The target is a heme-binding protein from an unclassified Mycobacterium.

Target sequence: MMAGAVVLGGGAAAAQPPAPPPPAPPNCSPADWAGVRAGVAAAVSAYLYTHPPVNDFFATLKGQSREEMRPQVQQYMDANPQVRSELEAIRKPATDFLDRCR

Starting minibinder sequence: SDILDDVEDAQKQSFRLVRGFVRYLAQPGTVPTLRMIEDAVVKIFGADPELREELIRLLRRFIERREGDEREREQVEIARAILARLEELRAQ

Structure prediction before any mutation:
Amino acid sequence: MMAGAVVLGGGAAAAQPPAPPPPAPPNCSPADWAGVRAGVAAAVSAYLYTHPPVNDFFATLKGQSREEMRPQVQQYMDANPQVRSELEAIRKPATDFLDRCR
Amino acid sequence: SDILDDVEDAQKQSFRLVRGFVRYLAQPGTVPTLRMIEDAVVKIFGADPELREELIRLLRRFIERREGDEREREQVEIARAILARLEELRAQ
Repeated sequence: MMAGAVVLGGGAAAAQPPAPPPPAPPNCSPADWAGVRAGVAAAVSAYLYTHPPVNDFFATLKGQSREEMRPQVQQYMDANPQVRSELEAIRKPATDFLDRCR
Repeated sequence: SDILDDVEDAQKQSFRLVRGFVRYLAQPGTVPTLRMIEDAVVKIFGADPELREELIRLLRRFIERREGDEREREQVEIARAILARLEELRAQ
């Protein structure tokens, strides 16, 4: 920001640069988000390895579009509330990041 | 990101996931999840020597930087347990 240049400026207003965005909260950078996502992916990988029926379910979705997959995932999670709960817990650092960093 | 993105990413082994795991280890509230998945982490990342060595290196640094930190005592204990198991695999 340079306060001065404007100065001068009266009637024919010189364009001022837009205000800088507010600084992000600490540990909310794009690199932090990428790291949080990588951590969740690693934990999901371990979860699927130890829960073969869940892994098998996701394997059945191969080749479908995301539009086709989402209702099936919703239906599976509704039918398997403990799996829903465990995967929600695994993904919590990403959810918490979004709540904190917006 | 939704669960489908996380599942897709999880189906690929990589140095990204190894580094992501160490970041996950440091997140608050992850201890119950870490205990549930500890065995799988060793099997998945210990099977590939390059990924195993990277995880060993990162866990040693994680532990060194956090020794004596009461806030992360349990995460450090889990890191030590995983490290010991990976070092056993290396010796084979």

All structures and binding effects described here are computed predictions rather than measurements.

## Design 1

Does Y24->G + A40->S make binding tighter, looser or the same?

Prediction: Looser than the starting design, which remains the incumbent, or best so far. The binder loses an aromatic ring in helix 2 and gains a hydroxyl in helix 3. Neither version can be placed reliably on the target, so contacts cannot explain the decline.

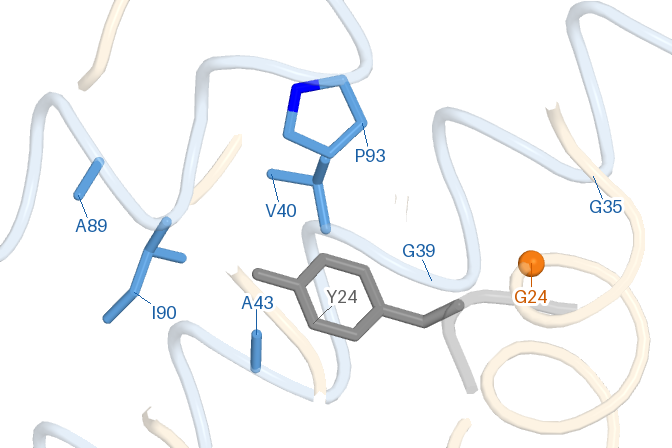
Y24->G with the old side chain in gray, the new in orange, and target G35, G39, V40, A43, A89, I90 and P93 in blue. Only one of the repeated predictions is pictured each time, with dashes for its possible hydrogen bonds; the text counts only contacts that most of the models share.

## Design 2

Would L4->E + M36->Y be considered an affinity-maturing change?

Prediction: No, affinity stays about flat, and neither substitution is kept. An acid replaces leucine in binder helix 1, and an aromatic replaces methionine in helix 3. The binding mode is uncertain both before and after.

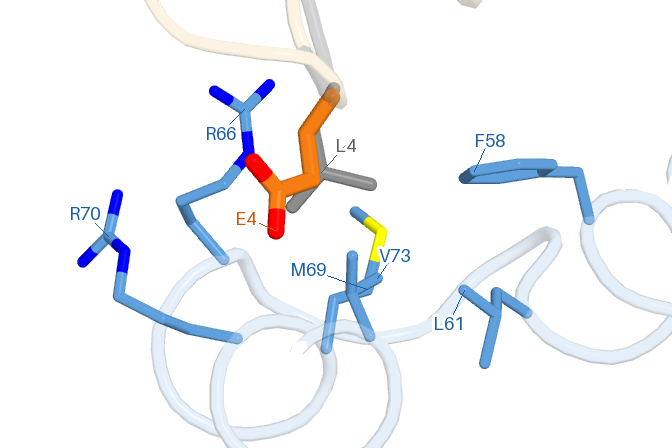
L4->E with target F58, L61, R66, M69, R70 and V73.

## Design 3

How does I44->K affect the binder's recognition of the target?

Prediction: Recognition improves greatly, and this design becomes the incumbent. The binder now takes up a well-defined position, with K44 in helix 3 hydrogen bonding to target S45 and resting against S45 and Y49. Lysine probably suits this spot because it offers both a hydrocarbon stem for packing and a polar tip, which isoleucine lacks.

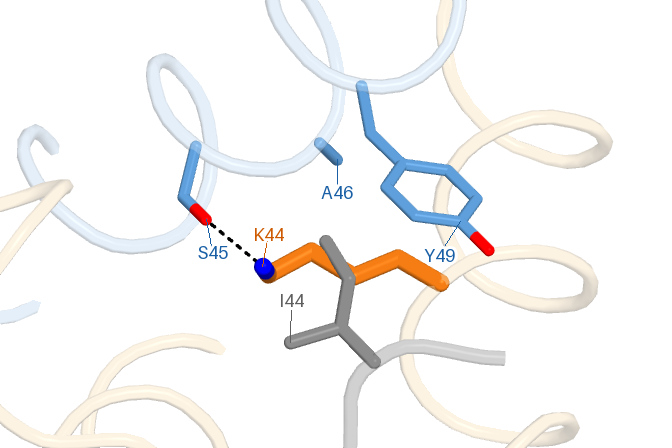
I44->K with target S45, A46 and Y49.

## Design 4

Could L4->K + D6->L + G20->E cost the binder some of its grip?

Prediction: Yes, the grip loosens, and the incumbent stays. In binder helix 1, L4 had nestled against target F58, R66, M69 and V73, while D6 touched V40 and formed salt bridges with R37 and R91. Neither replacement holds a lasting contact, although E20 in helix 2 leans on target A38. The salt bridge from binder D2 to target R70 also disappears. Putting charge on a largely hydrophobic patch and withdrawing an acid from arginines are plausible causes, but the effects cannot be separated.

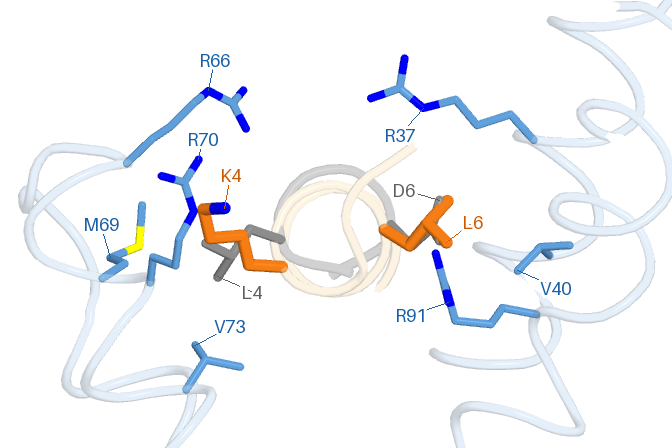
L4->K + D6->L with target R37, V40, R66, M69, R70, V73 and R91.

## Design 5

Does A10->E + Q27->K make this a weaker binder?

Prediction: Yes, a weaker binder, so both are dropped. Binder A10 in helix 1 had fitted against target V44 and S45, with a backbone hydrogen bond to S45, and glutamate keeps none of this. In a binder loop, Q27 had rested on target P93, whereas lysine only grazes V36. Salt bridges to target R37 and R66 also vanish. Glutamate may be too large for alanine's place, though either substitution could be responsible.

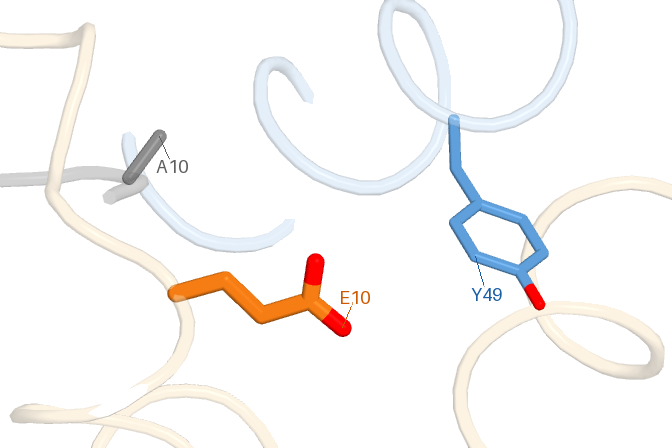
A10->E with target Y49, the old binder overlaid on the new pose.

## Design 6

What is the verdict on Q11->R: tighter, looser or the same?

Prediction: Looser, and the incumbent stands. Binder Q11 in helix 1 had no consistent partner, and arginine reaches target N55 to form a hydrogen bond. Meanwhile binder V7 parts from target L48, and binder T33 meets target A89. The new contacts may not repay the lost hydrophobic packing.

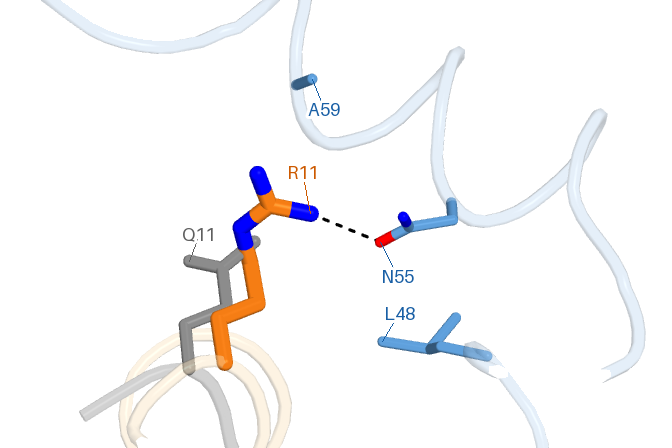
Q11->R with target L48, N55 and A59.

## Design 7

Would Y24->D count as affinity maturation?

Prediction: No, it erodes affinity severely and is discarded. Binder Y24 in helix 2 had lain across target G39, V40, A43 and P93 and hydrogen bonded to the backbone of I90. With aspartate, the binder has no dependable placement. A short, charged side chain presumably cannot cover this nonpolar surface or reach that backbone.

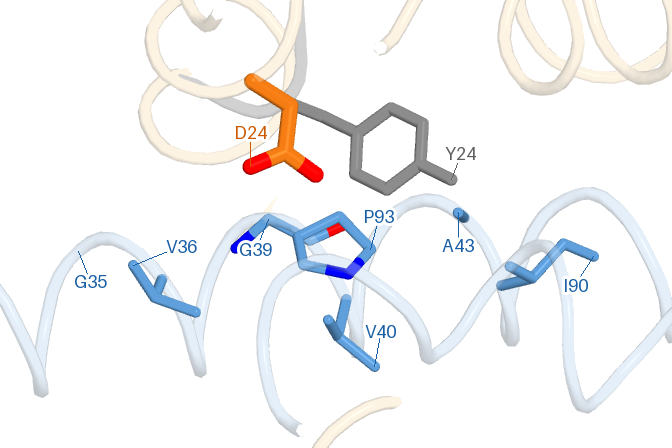
Y24->D with target G35, V36, G39, V40, A43, I90 and P93.

## Design 8

What does R23->H + R61->E do to recognition of the target?

Prediction: Recognition improves, and both substitutions are carried forward. Histidine in binder helix 2 lies against target G35, as arginine did, and position 61 in helix 4 has no regular target contact in either form. Binder T33 gains contact with target A89, while V7 loses target L48 and A10 loses its hydrogen bond to target S45. These shifts do not readily explain the gain.

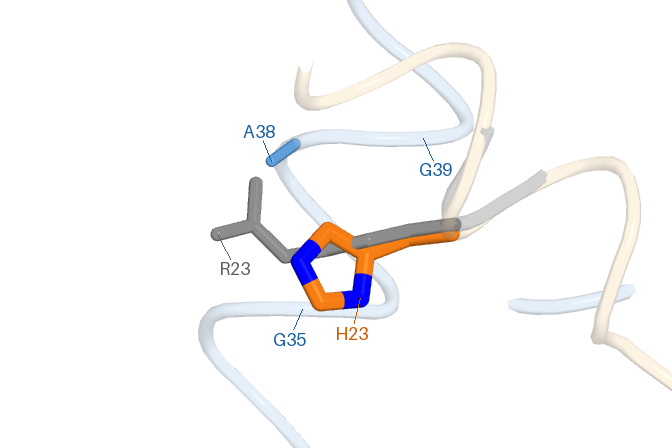
R23->H with target G35, A38 and G39.

## Design 9

Could G20->E by itself loosen the binder's grip?

Prediction: Yes, drastically, so glycine stays. Binder G20 in helix 2 had just skimmed target A38, G39 and A42, and with glutamate the binding mode becomes uncertain. Such a close approach probably leaves little room for a large, charged side chain. Glutamate does find a place against target A38 in design 4, so the fit seems to depend on context, but that design also fares worse.

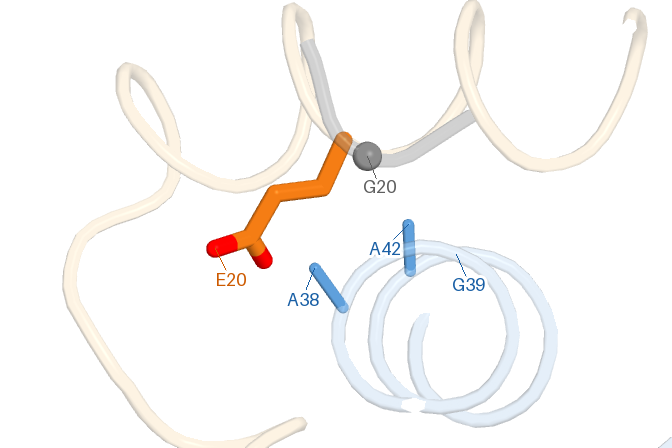
G20->E with target A38, G39 and A42.

## Design 10

Is the binder any weaker with E8->D?

Prediction: Yes, it is weaker, and the incumbent is retained. Either acid at this helix 1 position forms a salt bridge with target R66, and binder A10 even recovers its hydrogen bond to target S45. The contacts offer no clear cause, though aspartate's lower helix propensity may contribute.

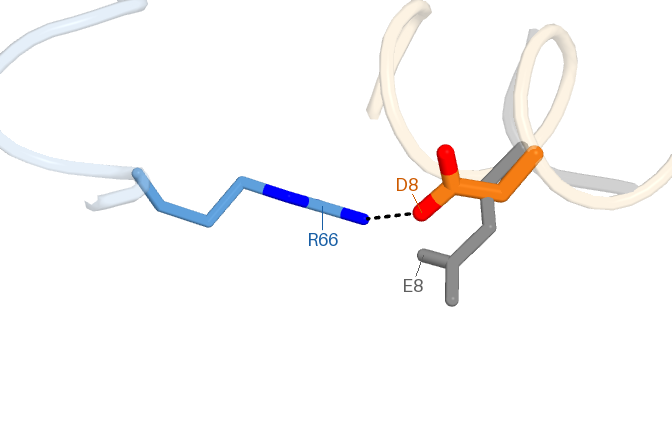
E8->D with target R66.

## Design 11

Is binding tighter, looser or the same with T33->E?

Prediction: Much looser, so threonine remains. Binder T33 in helix 3 had sat against target A89 and I90. Glutamate keeps only A89, and binder L17 separates from target S45. A long, charged side chain is likely a poor match for this hydrophobic patch.

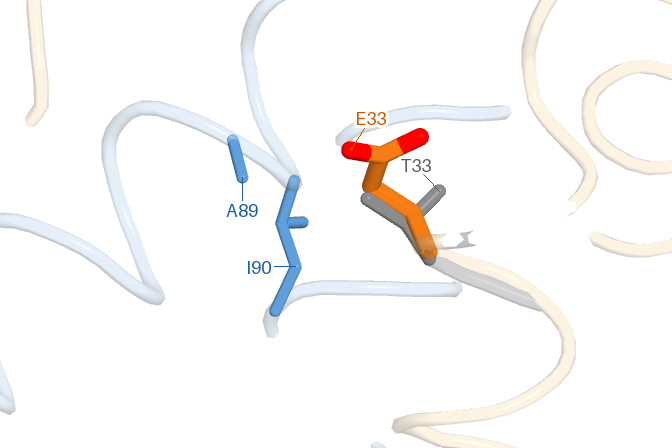
T33->E with target A89 and I90.

## Design 12

Does D5->G mature the binder's affinity?

Prediction: No, it erodes affinity and is left behind. Glycine in helix 1 gives up the salt bridge from D5 to target R66. Binder I3 and L4 also come away from target F58, and L4 from V73. Losing the charge pair, or making the helix more flexible, may unsettle the neighbouring packing.

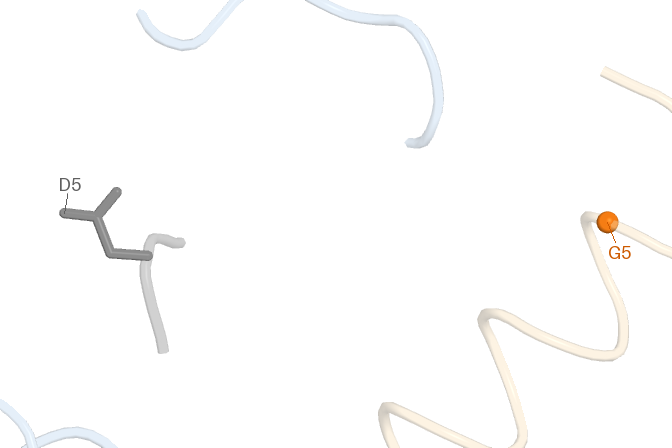
D5->G with the old binder overlaid on the new pose and no target residue near enough to draw.

## Design 13

How well does the binder recognise the target after T30->V?

Prediction: Recognition improves, giving a new incumbent. Both side chains at this helix 3 position only brush target P93. Binder T33 trades packing against target A89 for a hydrogen bond to its backbone, and binder K44 adds contact with target A46. Replacing a hydroxyl with a methyl may help indirectly, by adjusting how the helix sits.

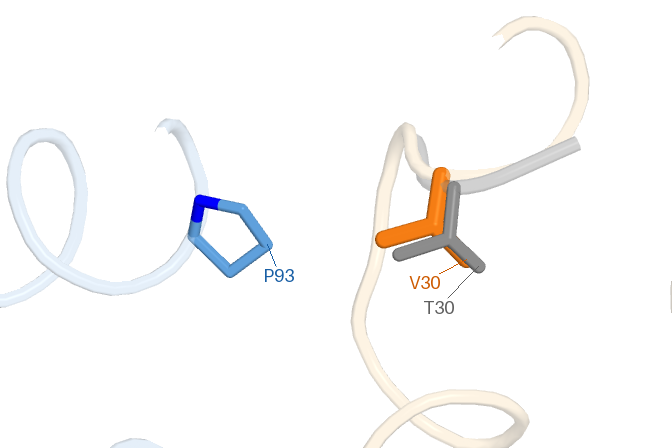
T30->V with target P93.

## Design 14

Might V18->A cost the binder some grip?

Prediction: No, the grip tightens, and alanine joins the incumbent. Neither residue at this helix 2 position engages the target consistently, and the only contact change is that binder L17 loses target A41. Alanine favors helices more than valine does, which might account for a gain that the contacts leave unexplained.

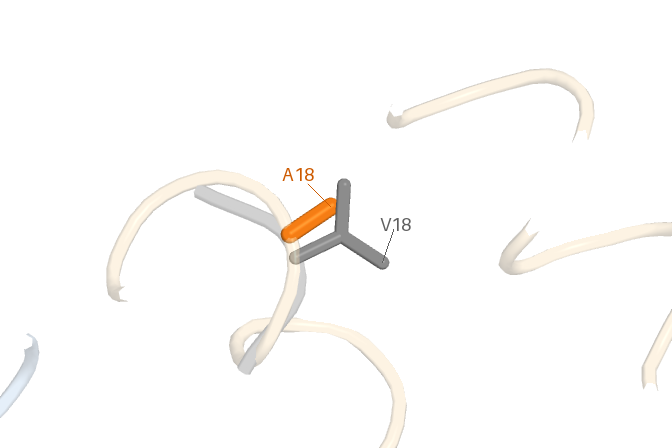
V18->A, with no target residue close enough to show.

## Design 15

Would A10->K + F21->N weaken the binder?

Prediction: Yes, it is far weaker, and neither is adopted. Binder A10 in helix 1 had tucked against target A41, V44 and S45, while F21 in helix 2 lightly touched A42. The altered binder has no clear position on the target. Crowding at position 10 would agree with design 5, but losing phenylalanine could also disturb the binder's own fold.

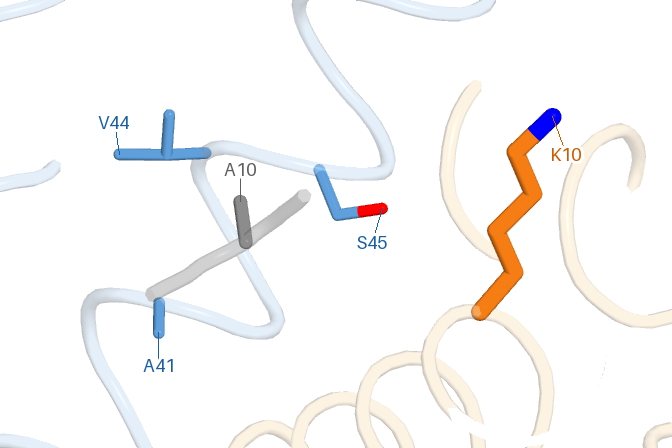
A10->K with target A41, V44 and S45, the variant overlaid on the earlier design's pose.

## Design 16

What is the verdict on Q11->R + Q13->N + L51->E: tighter, looser or the same?

Prediction: Tighter, and all three are kept. Binder positions 11 and 13 in helix 1 and 51 in helix 4 make no persistent target contact before or after, and binder K44 loses its hydrogen bond to target S45. The contacts do not explain the improvement. Q11->R alone is unfavorable on an earlier incumbent, and no single substitution can be credited here.

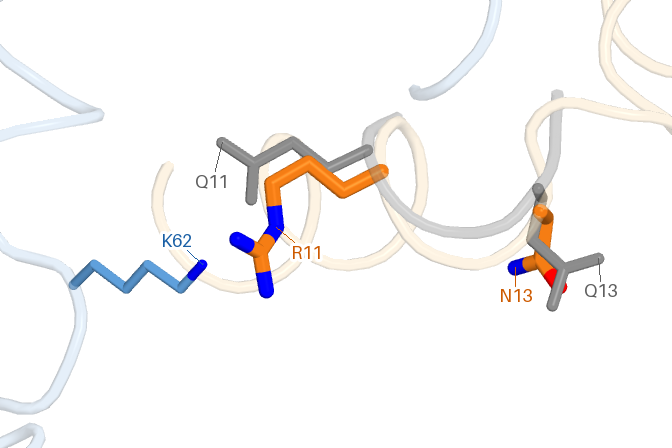
Q11->R + Q13->N with target K62.

## The resulting binder

Design 16 is the best overall and is predicted to bind far better than the start. It carries Q11->R + Q13->N + V18->A + R23->H + T30->V + I44->K + L51->E + R61->E.

Final sequence: SDILDDVEDARKNSFRLARGFVHYLAQPGVVPTLRMIEDAVVKKFGADPEEREELIRLLREFIERREGDEREREQVEIARAILARLEELRAQ

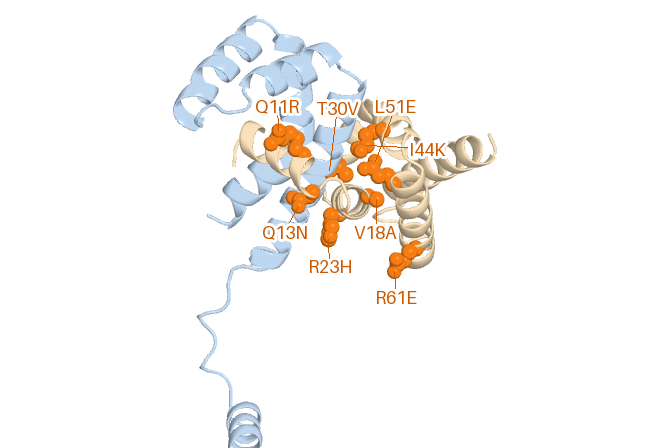
The whole final complex, with the target pale blue, the binder pale orange and side chains that differ from the start as orange spheres.

## What does this target want from a binder?

In binder helix 1, the predictions favor hydrophobic side chains at I3, L4 and V7, gathered around target F58. Acids flank them, with D2, D5, D6 and D9 pairing with the target arginines R37, R66, R70 and R91. At binder position 8, glutamate is preferred to aspartate.

In helix 2, they favor the ring and hydroxyl of Y24 on the target surface around V40, I90 and P93. In helix 3, they favor uncharged T33, M36 and I37 against target I90, and lysine at 44 against target S45, A46 and Y49, the substitution that first yields a well-defined complex. V30 at the rim and A18 away from the interface also improve predicted binding.

The predictions argue against acids at binder positions 20, 24 and 33, and against glycine at 5. Less certainly, because the substitutions come in combinations, they also discourage adding charge at 4, removing the acid at 6, or replacing the small A10 with a long, charged side chain.